# A nanobody against a MarR family regulator

The nanobody covered a largely helical patch of its target, a MarR family transcriptional regulator from Actinomycetes, along with neighbouring loops and the chain's tail. Every structure and binding effect here came from a prediction model, so these are presumably sensible guesses rather than measurements.

Target sequence: MGIVTALVRSTFLVNAVYSESAREHGITMPQGQLLCVLMGRPYGMTELGAVLRLAKSSLTGLVDRTERNGLVRREPDPRDTRAVLVALTPEGKRLAGEFYAETCRRIEQLPAGLDAADRDRLADLLGRVVTDNEVPPVFLDR

Starting nanobody: QVQLQESGGGLVQAGGSLRLSCAASGSLSSNNLVGWYRQAPGKQREFVAISIRDSIIYAGSVKGRFTISRDNAKNTVYLQMNSLEPEDTAVYYCNVLKDDVDYWGQGTQVTVSA

Computed backbone of the complex, before any changes:
Amino acid sequence: MGIVTALVRSTFLVNAVYSESAREHGITMPQGQLLCVLMGRPYGMTELGAVLRLAKSSLTGLVDRTERNGLVRREPDPRDTRAVLVALTPEGKRLAGEFYAETCRRIEQLPAGLDAADRDRLADLLGRVVTDNEVPPVFLDR
Amino acid sequence: QVQLQESGGGLVQAGGSLRLSCAASGSLSSNNLVGWYRQAPGKQREFVAISIRDSIIYAGSVKGRFTISRDNAKNTVYLQMNSLEPEDTAVYYCNVLKDDVDYWGQGTQVTVSA
């Protein structure tokens, strides 16, 4: 199998795990991504759109739906009176933690057929590809 | 109500180690999310480590160097910090989520000199 097919099929593999985990936690995959980013800290809408690679209208809709579910809230930025931050609610934080932990557990099982050396080498090589292509921190660096 | 008190911060040279402790006034169970956050000067408070049930999550910048643990019999949460770097300089805050209420400590200063 060549590198192109390996990368493309790997995205299917990882996305399937991510989507299934999100569904089992009662959220959509975009909501799961939003919650995981916010686990790190609150974000302004512009920065959040850049990290999630979402257009402003799509991000606004996502945040609105997630806020209606009680998982995030908008709050004023104390450093800029015209700006708002998006932050996890206590329930959002609990759900984000459970979703992230379970998703990580499932993803860690995917290379179970590789020995420790090959697993470490794979992570190093993929990490270099991700860094060289400036992928935003959409999943907490683990 | 849960009150949290951090201790163990201080000044350390790069490459050194510190162990932070967080004493909780109420009982903790494995179902309570516990965590450590930090805030460097001029920056927002950010995630360091979280523990919930059998799962532990670390920020990538500290993975392999920091270890969160808890002793539920003593209602205490720990952060073992090894191979400290100047970029780890921050106020470190203990966090407990219990009964859907988010509790925070007052913070303990960690300063890592070059």
């Amino acid at each position: 199998m060549g590198i192109v097919t390996a990368l493309v099929r790997s995205t299917f593999l990882v996305n399937a795990v991510y989507s299934e985990s999100a569904r089992e936690h009662g959220i959509t995959m975009p909501q799961g991504q939003l919650l995981c980013v916010l686990m790190g800290r609150p974000y302004g809408m512009t920065e959040l759109g850049a990290v999630l690679r979402l257009a402003k209208s799509s991000l606004t809709g996502l945040v609105d739906r997630t806020e209606r579910n009680g998982l995030v809230r908008r709050e004023p930025d104390p450093r800029d009176t015209r700006a708002v931050l998006v932050a996890l609610t206590p329930e959002g934080k609990r759900l984000a933690g459970e979703f992230y932990a379970e998703t990580c557990r499932r993803i860690e099982q995917l290379p179970a057929g590789l020995d420790a050396a090959d697993r470490d080498r794979l992570a190093d090589l993929l990490g270099r590809v991700v860094t060289d292509n400036e992928v935003p921190p959409v999943f907490l660096d683990r | 109500q849960v009150q949290l008190q951090e201790s163990g911060g201080g000044l350390v040279q790069a490459g050194g180690s510190l162990r932070l402790s967080c004493a909780a006034s109420g009982s903790l169970s494995s179902n309570n999310l516990v965590g450590w956050y930090r805030q460097a000067p001029g920056k927002q408070r950010e995630f360091v480590a979280i523990s919930i049930r059998d799962s532990i999550i670390y920020a990538g910048s500290v993975k392999g160097r920091f270890t969160i643990s808890r002793d539920n019999a003593k209602n205490t949460v720990y952060l073992q910090m090894n191979s400290l770097e100047p970029e780890d300089t921050a106020v470190y805050y203990c966090n407990v989520l219990k009964d859907d209420v988010d509790y925070w400590g007052q913070g303990t200063q960690v300063t890592v000199s070059a």

Residues are numbered sequentially along each chain, not by an antibody scheme. All mutations were in the binder, and each mutant was built on, and compared with, the best design so far.

## CDR2 and CDR3 along the helix

S55->D, in CDR2, was predicted to improve binding. Serine had packed on the target's A101; aspartate kept that contact and added a salt bridge to the target's R105. An acid probably suited this basic neighbourhood, and the mutant became the best design so far.

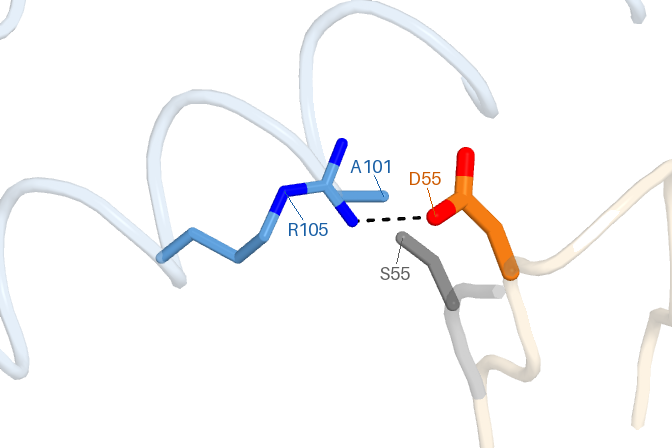
S55->D near the target's A101 and R105, with the old side chain gray, the new one orange and target residues blue. Each close-up shows one of several predicted models, with close polar atoms joined by dashes; the description keeps to bonds found in a majority of the models.

L97->D, in CDR3, was predicted to impair binding severely. Leucine had rested on the target's P90 and R94, but the mutant could not be placed with confidence. Another acid close to the binder's D100 and D102 and the target's E91 may have been unfavourable.

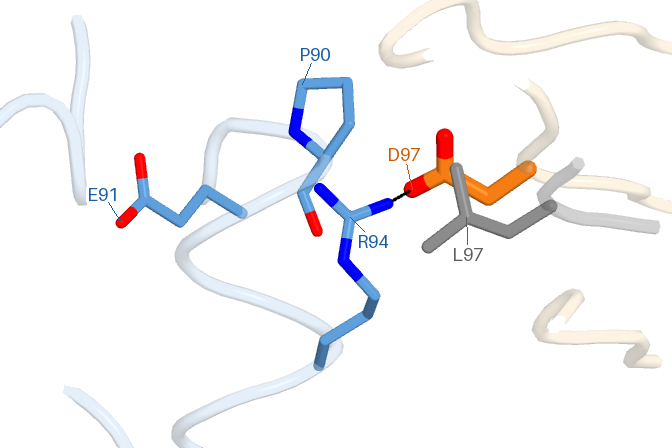
L97->D with the target's P90, E91 and R94.

L97->S left predicted binding about the same. Serine only grazed the target's P90 and K93, so leucine's packing seemed dispensable, and aspartate's problem was more likely its charge. Leucine stayed.

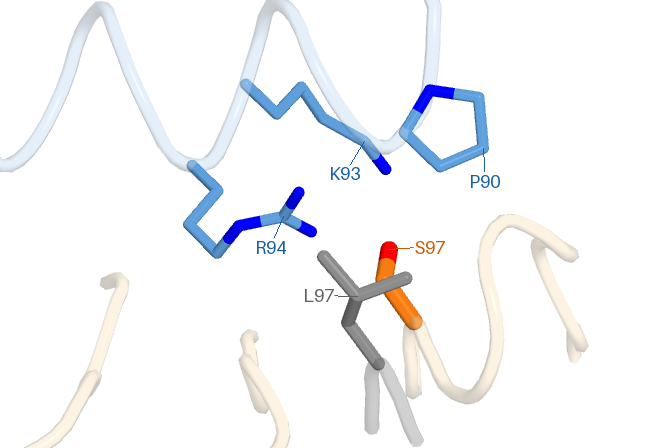
L97->S with the target's P90, K93 and R94.

Together, D55->M and Y58->R in CDR2 and D102->E in CDR3 were predicted to impair binding. Methionine still lay on the target's A101 but could not pair with R105. Position 58 remained marginal, and E102 preserved the salt bridge to the target's K93. Losing the acid at 55 was a plausible cause, though not an isolated one.

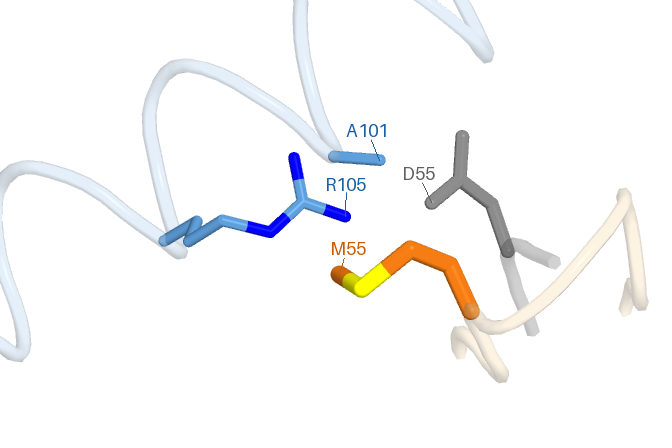
D55->M with the target's A101 and R105.

A steep loss of binding was predicted for R53->K in CDR2 with D100->L and D102->Y in CDR3. The binder's R53 and D102 had formed salt bridges with the target's E98 and K93 respectively, while D100 had only brushed P90. No reliable complex emerged, and the blame could not be divided.

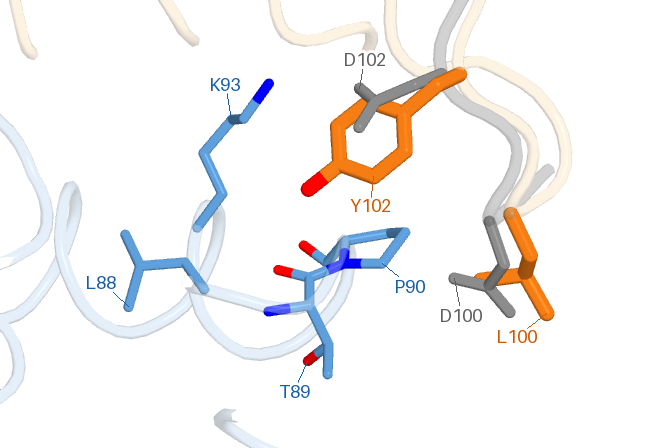
D102->Y and D100->L, laid onto the earlier design's pose, near the target's P90 and K93.

## The surface around the target's G97 and its borders

L33->W, in CDR1, was predicted to improve binding and was carried forward. Leucine had packed only on the target's K93, whereas tryptophan also reached M39 and G97. Glycine leaves room on a helix surface, which the broad ring probably filled. The binder's Y37 gained a hydrogen bond to the target's M39 backbone, and its I52 settled on G97. The binder's D55 now paired with the target's R142, while R53 lost its salt bridge to E98.

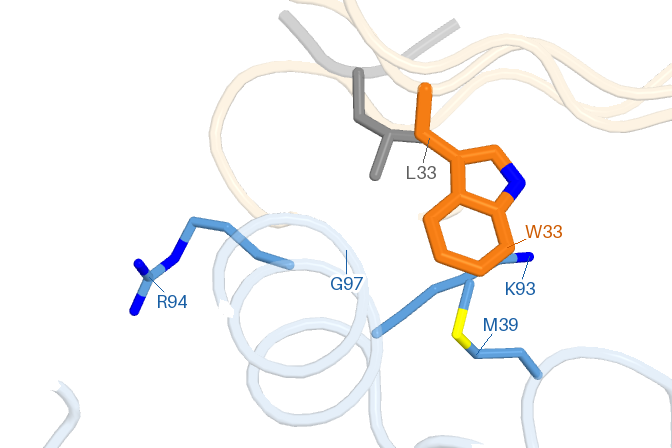
L33->W with the target's M39, K93, R94 and G97.

Y58->R, this time alone, made no real difference to predicted binding and was not kept. Like tyrosine, arginine hardly reached the target's D141, so the opposite charges formed no salt bridge.

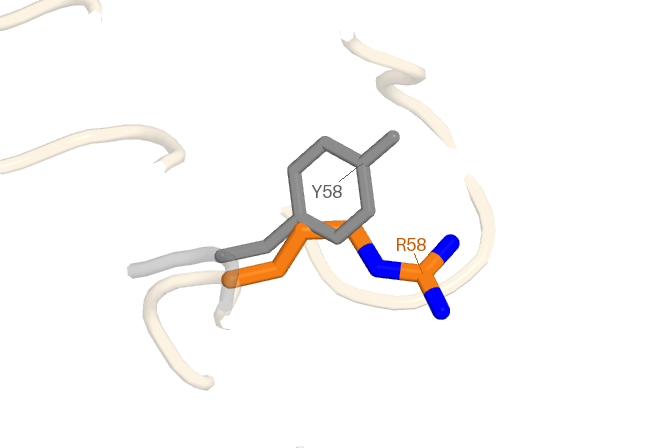
Y58->R, with no target residue close enough to be drawn.

D100->W was predicted to impair binding. In the best design so far, this CDR3 aspartate formed a salt bridge with the target's R94. Tryptophan lay against the target's E91 and R94 instead, apparently a poor exchange on such a charged surface.

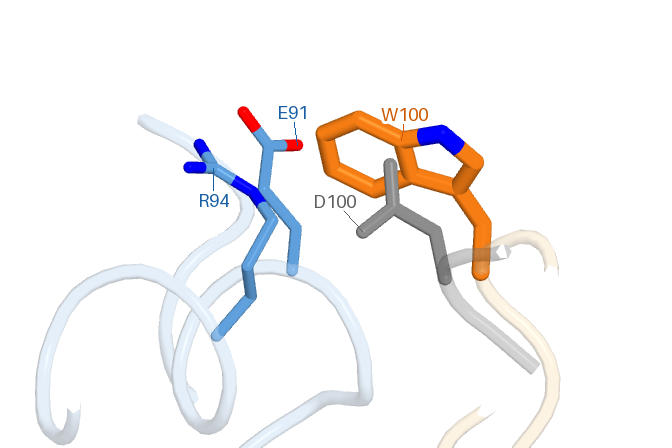
D100->W with the target's E91 and R94.

I52->L, in CDR2, was also predicted to impair binding. Both isomers packed on the target's G97, and the binder's R53 even regained its salt bridge to E98. The contacts did not explain the loss, though isoleucine's branching may have fitted better.

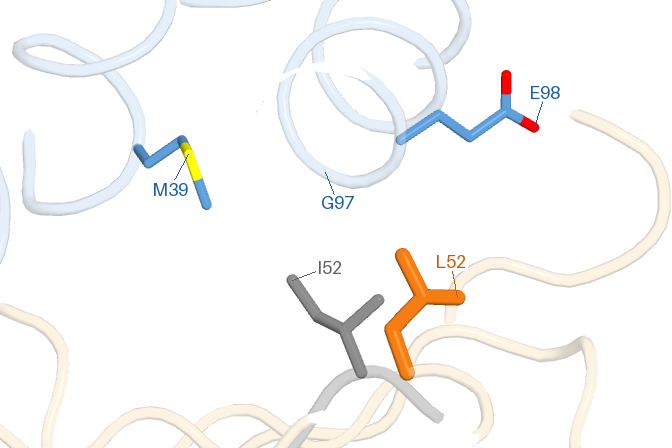
I52->L with the target's M39, G97 and E98.

With W33->M, predicted binding weakened. Methionine lay on the target's K93 and R94 but missed M39 and G97, and the binder lost the Y37 hydrogen bond, the I52 packing on G97 and the D55 salt bridge to R142. A flexible chain apparently could not replace the ring.

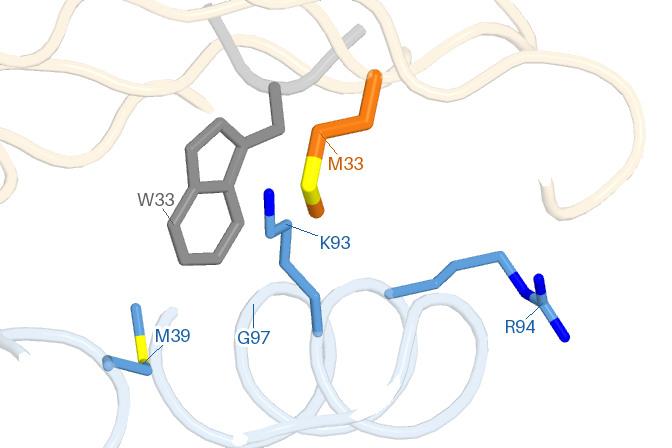
W33->M with the target's M39, K93, R94 and G97.

Y58->K was predicted to neither improve nor impair binding, and tyrosine stayed. Where tyrosine had skimmed the target's D141, lysine hydrogen-bonded to it backbone to backbone, which required no particular side chain.

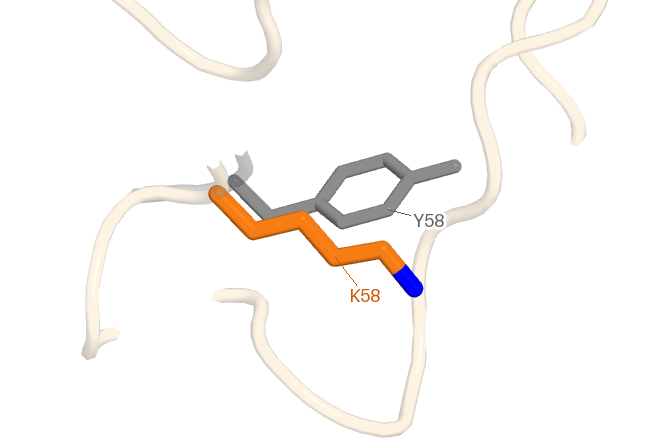
Y58->K, with no target residue near enough to show.

The combination of W33->G, D55->E and I56->Y was predicted to impair binding greatly, and it gave no trustworthy pose. Glycine removed the ring that had covered the target's M39, K93 and G97, a likely culprit. However, the acid paired with the target's R142 had also been lengthened and the peripheral CDR2 residue 56 enlarged, so the cause remained uncertain.

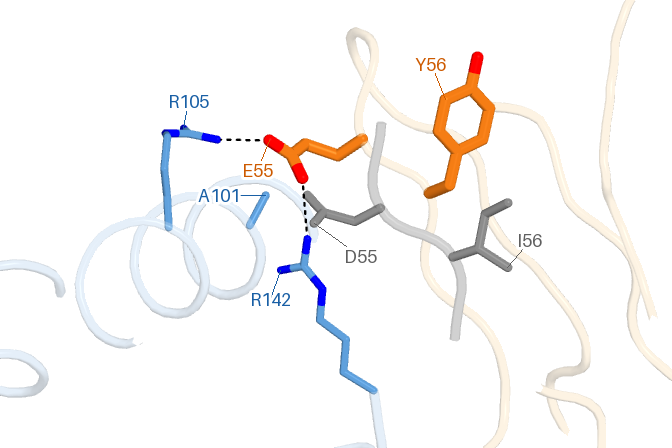
D55->E and I56->Y near the target's A101, R105 and R142.

N31->T had not been tried at this stage; the mutant combining N31->D, W33->I and D55->S was predicted to impair binding. Position 31, in CDR1, made no stable contact either way. Isoleucine merely brushed the target's K93 and R94, the binder's Y37 lost its hydrogen bond, and serine kept the target's A101 but gave up the R142 salt bridge. Any of these losses could have contributed.

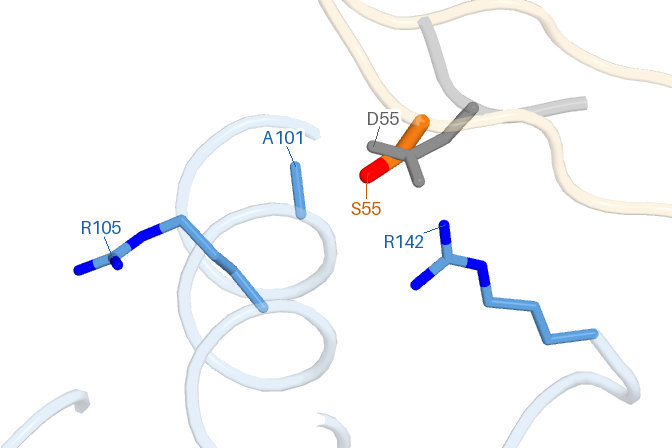
D55->S with the target's A101, R105 and R142.

## The target's Y100 and the neighbouring helix surface

I57->P, in CDR2, was predicted to improve binding and gave the new best design so far. Proline packed on the target's Y100 and L140, as isoleucine had, while the binder's D55 gained packing on Y100 and C104. Proline's compact, rigid ring may have helped the loop sit more snugly.

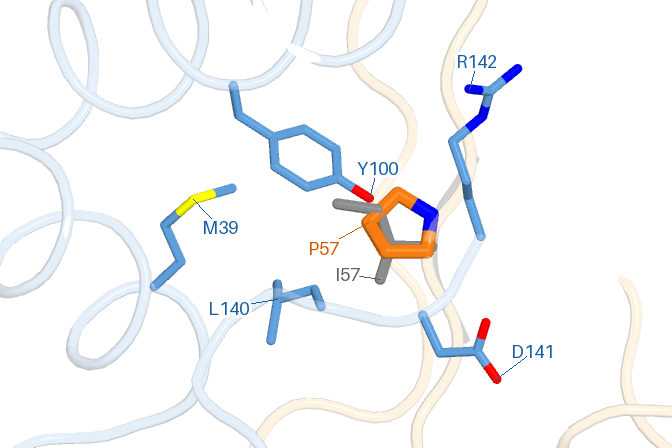
I57->P with the target's Y100, L140, D141 and R142.

Made together, N31->T, R53->I and D55->E were predicted to improve binding, and all were kept. The binder's R53 had sat near the target's like-charged R105; isoleucine removed that apparent repulsion and packed on E98 and A101. Glutamate retained aspartate's contacts and packed against the target's R142 as well as pairing with it. T31 made no steady contact. The CDR2 mutations seemed the likelier contributors, but neither was tested alone.

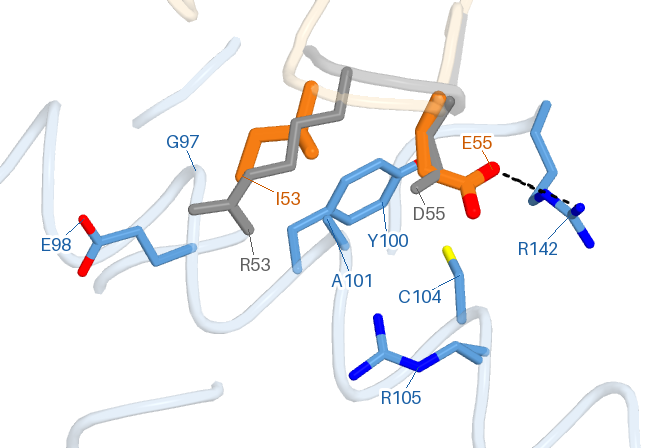
D55->E and R53->I with the target's E98, Y100, A101, C104, R105 and R142.

P57->F with L97->P and D102->N was predicted to impair binding drastically, and the model found no convincing pose. Phenylalanine may have crowded the target's Y100 and L140. Proline could have distorted CDR3 where leucine had covered the target's P90, K93 and R94, and asparagine lacked the charge to pair with K93. These effects could not be separated.

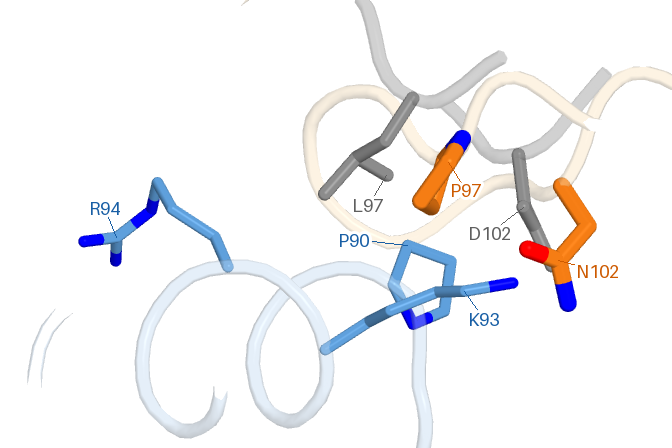
D102->N and L97->P, placed on the earlier design's pose, near the target's P90, K93 and R94.

## The whole interface

The best design overall carried N31->T, L33->W, R53->I, S55->E and I57->P. It was predicted to bind far better than the starting nanobody, with a confidently modelled interface.

Final nanobody: QVQLQESGGGLVQAGGSLRLSCAASGSLSSTNWVGWYRQAPGKQREFVAISIIDEIPYAGSVKGRFTISRDNAKNTVYLQMNSLEPEDTAVYYCNVLKDDVDYWGQGTQVTVSA

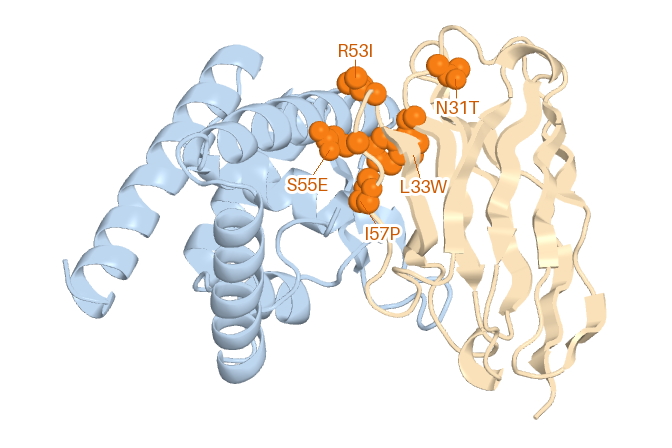
The final complex, with the target pale blue, the binder pale orange and side chains that differ from the start as orange spheres.

The predictions favoured a nonpolar centre flanked by acids. In the binder, that meant tryptophan at 33 over the target's M39, K93 and G97, isoleucine at 52 on G97 and Y100, and proline at 57 against Y100 and L140. Isoleucine at 53 belonged to the best combination, although its own contribution was unresolved. Acids at binder positions 55, 100 and 102 met the target's R142, R94 and K93 respectively, with the evidence least direct for 102. The unmutated framework residues Y37, Q44, E46 and F47 held the target's loop region from M39 to P42, while K63 met its tail.

The predictions argued against smaller side chains at binder position 33, leucine at 52, aspartate at 97 and tryptophan at 100, and more tentatively against removing the acids at 55 and 102. Serine at 97 and basic residues at 58 were tolerated but offered no predicted gain.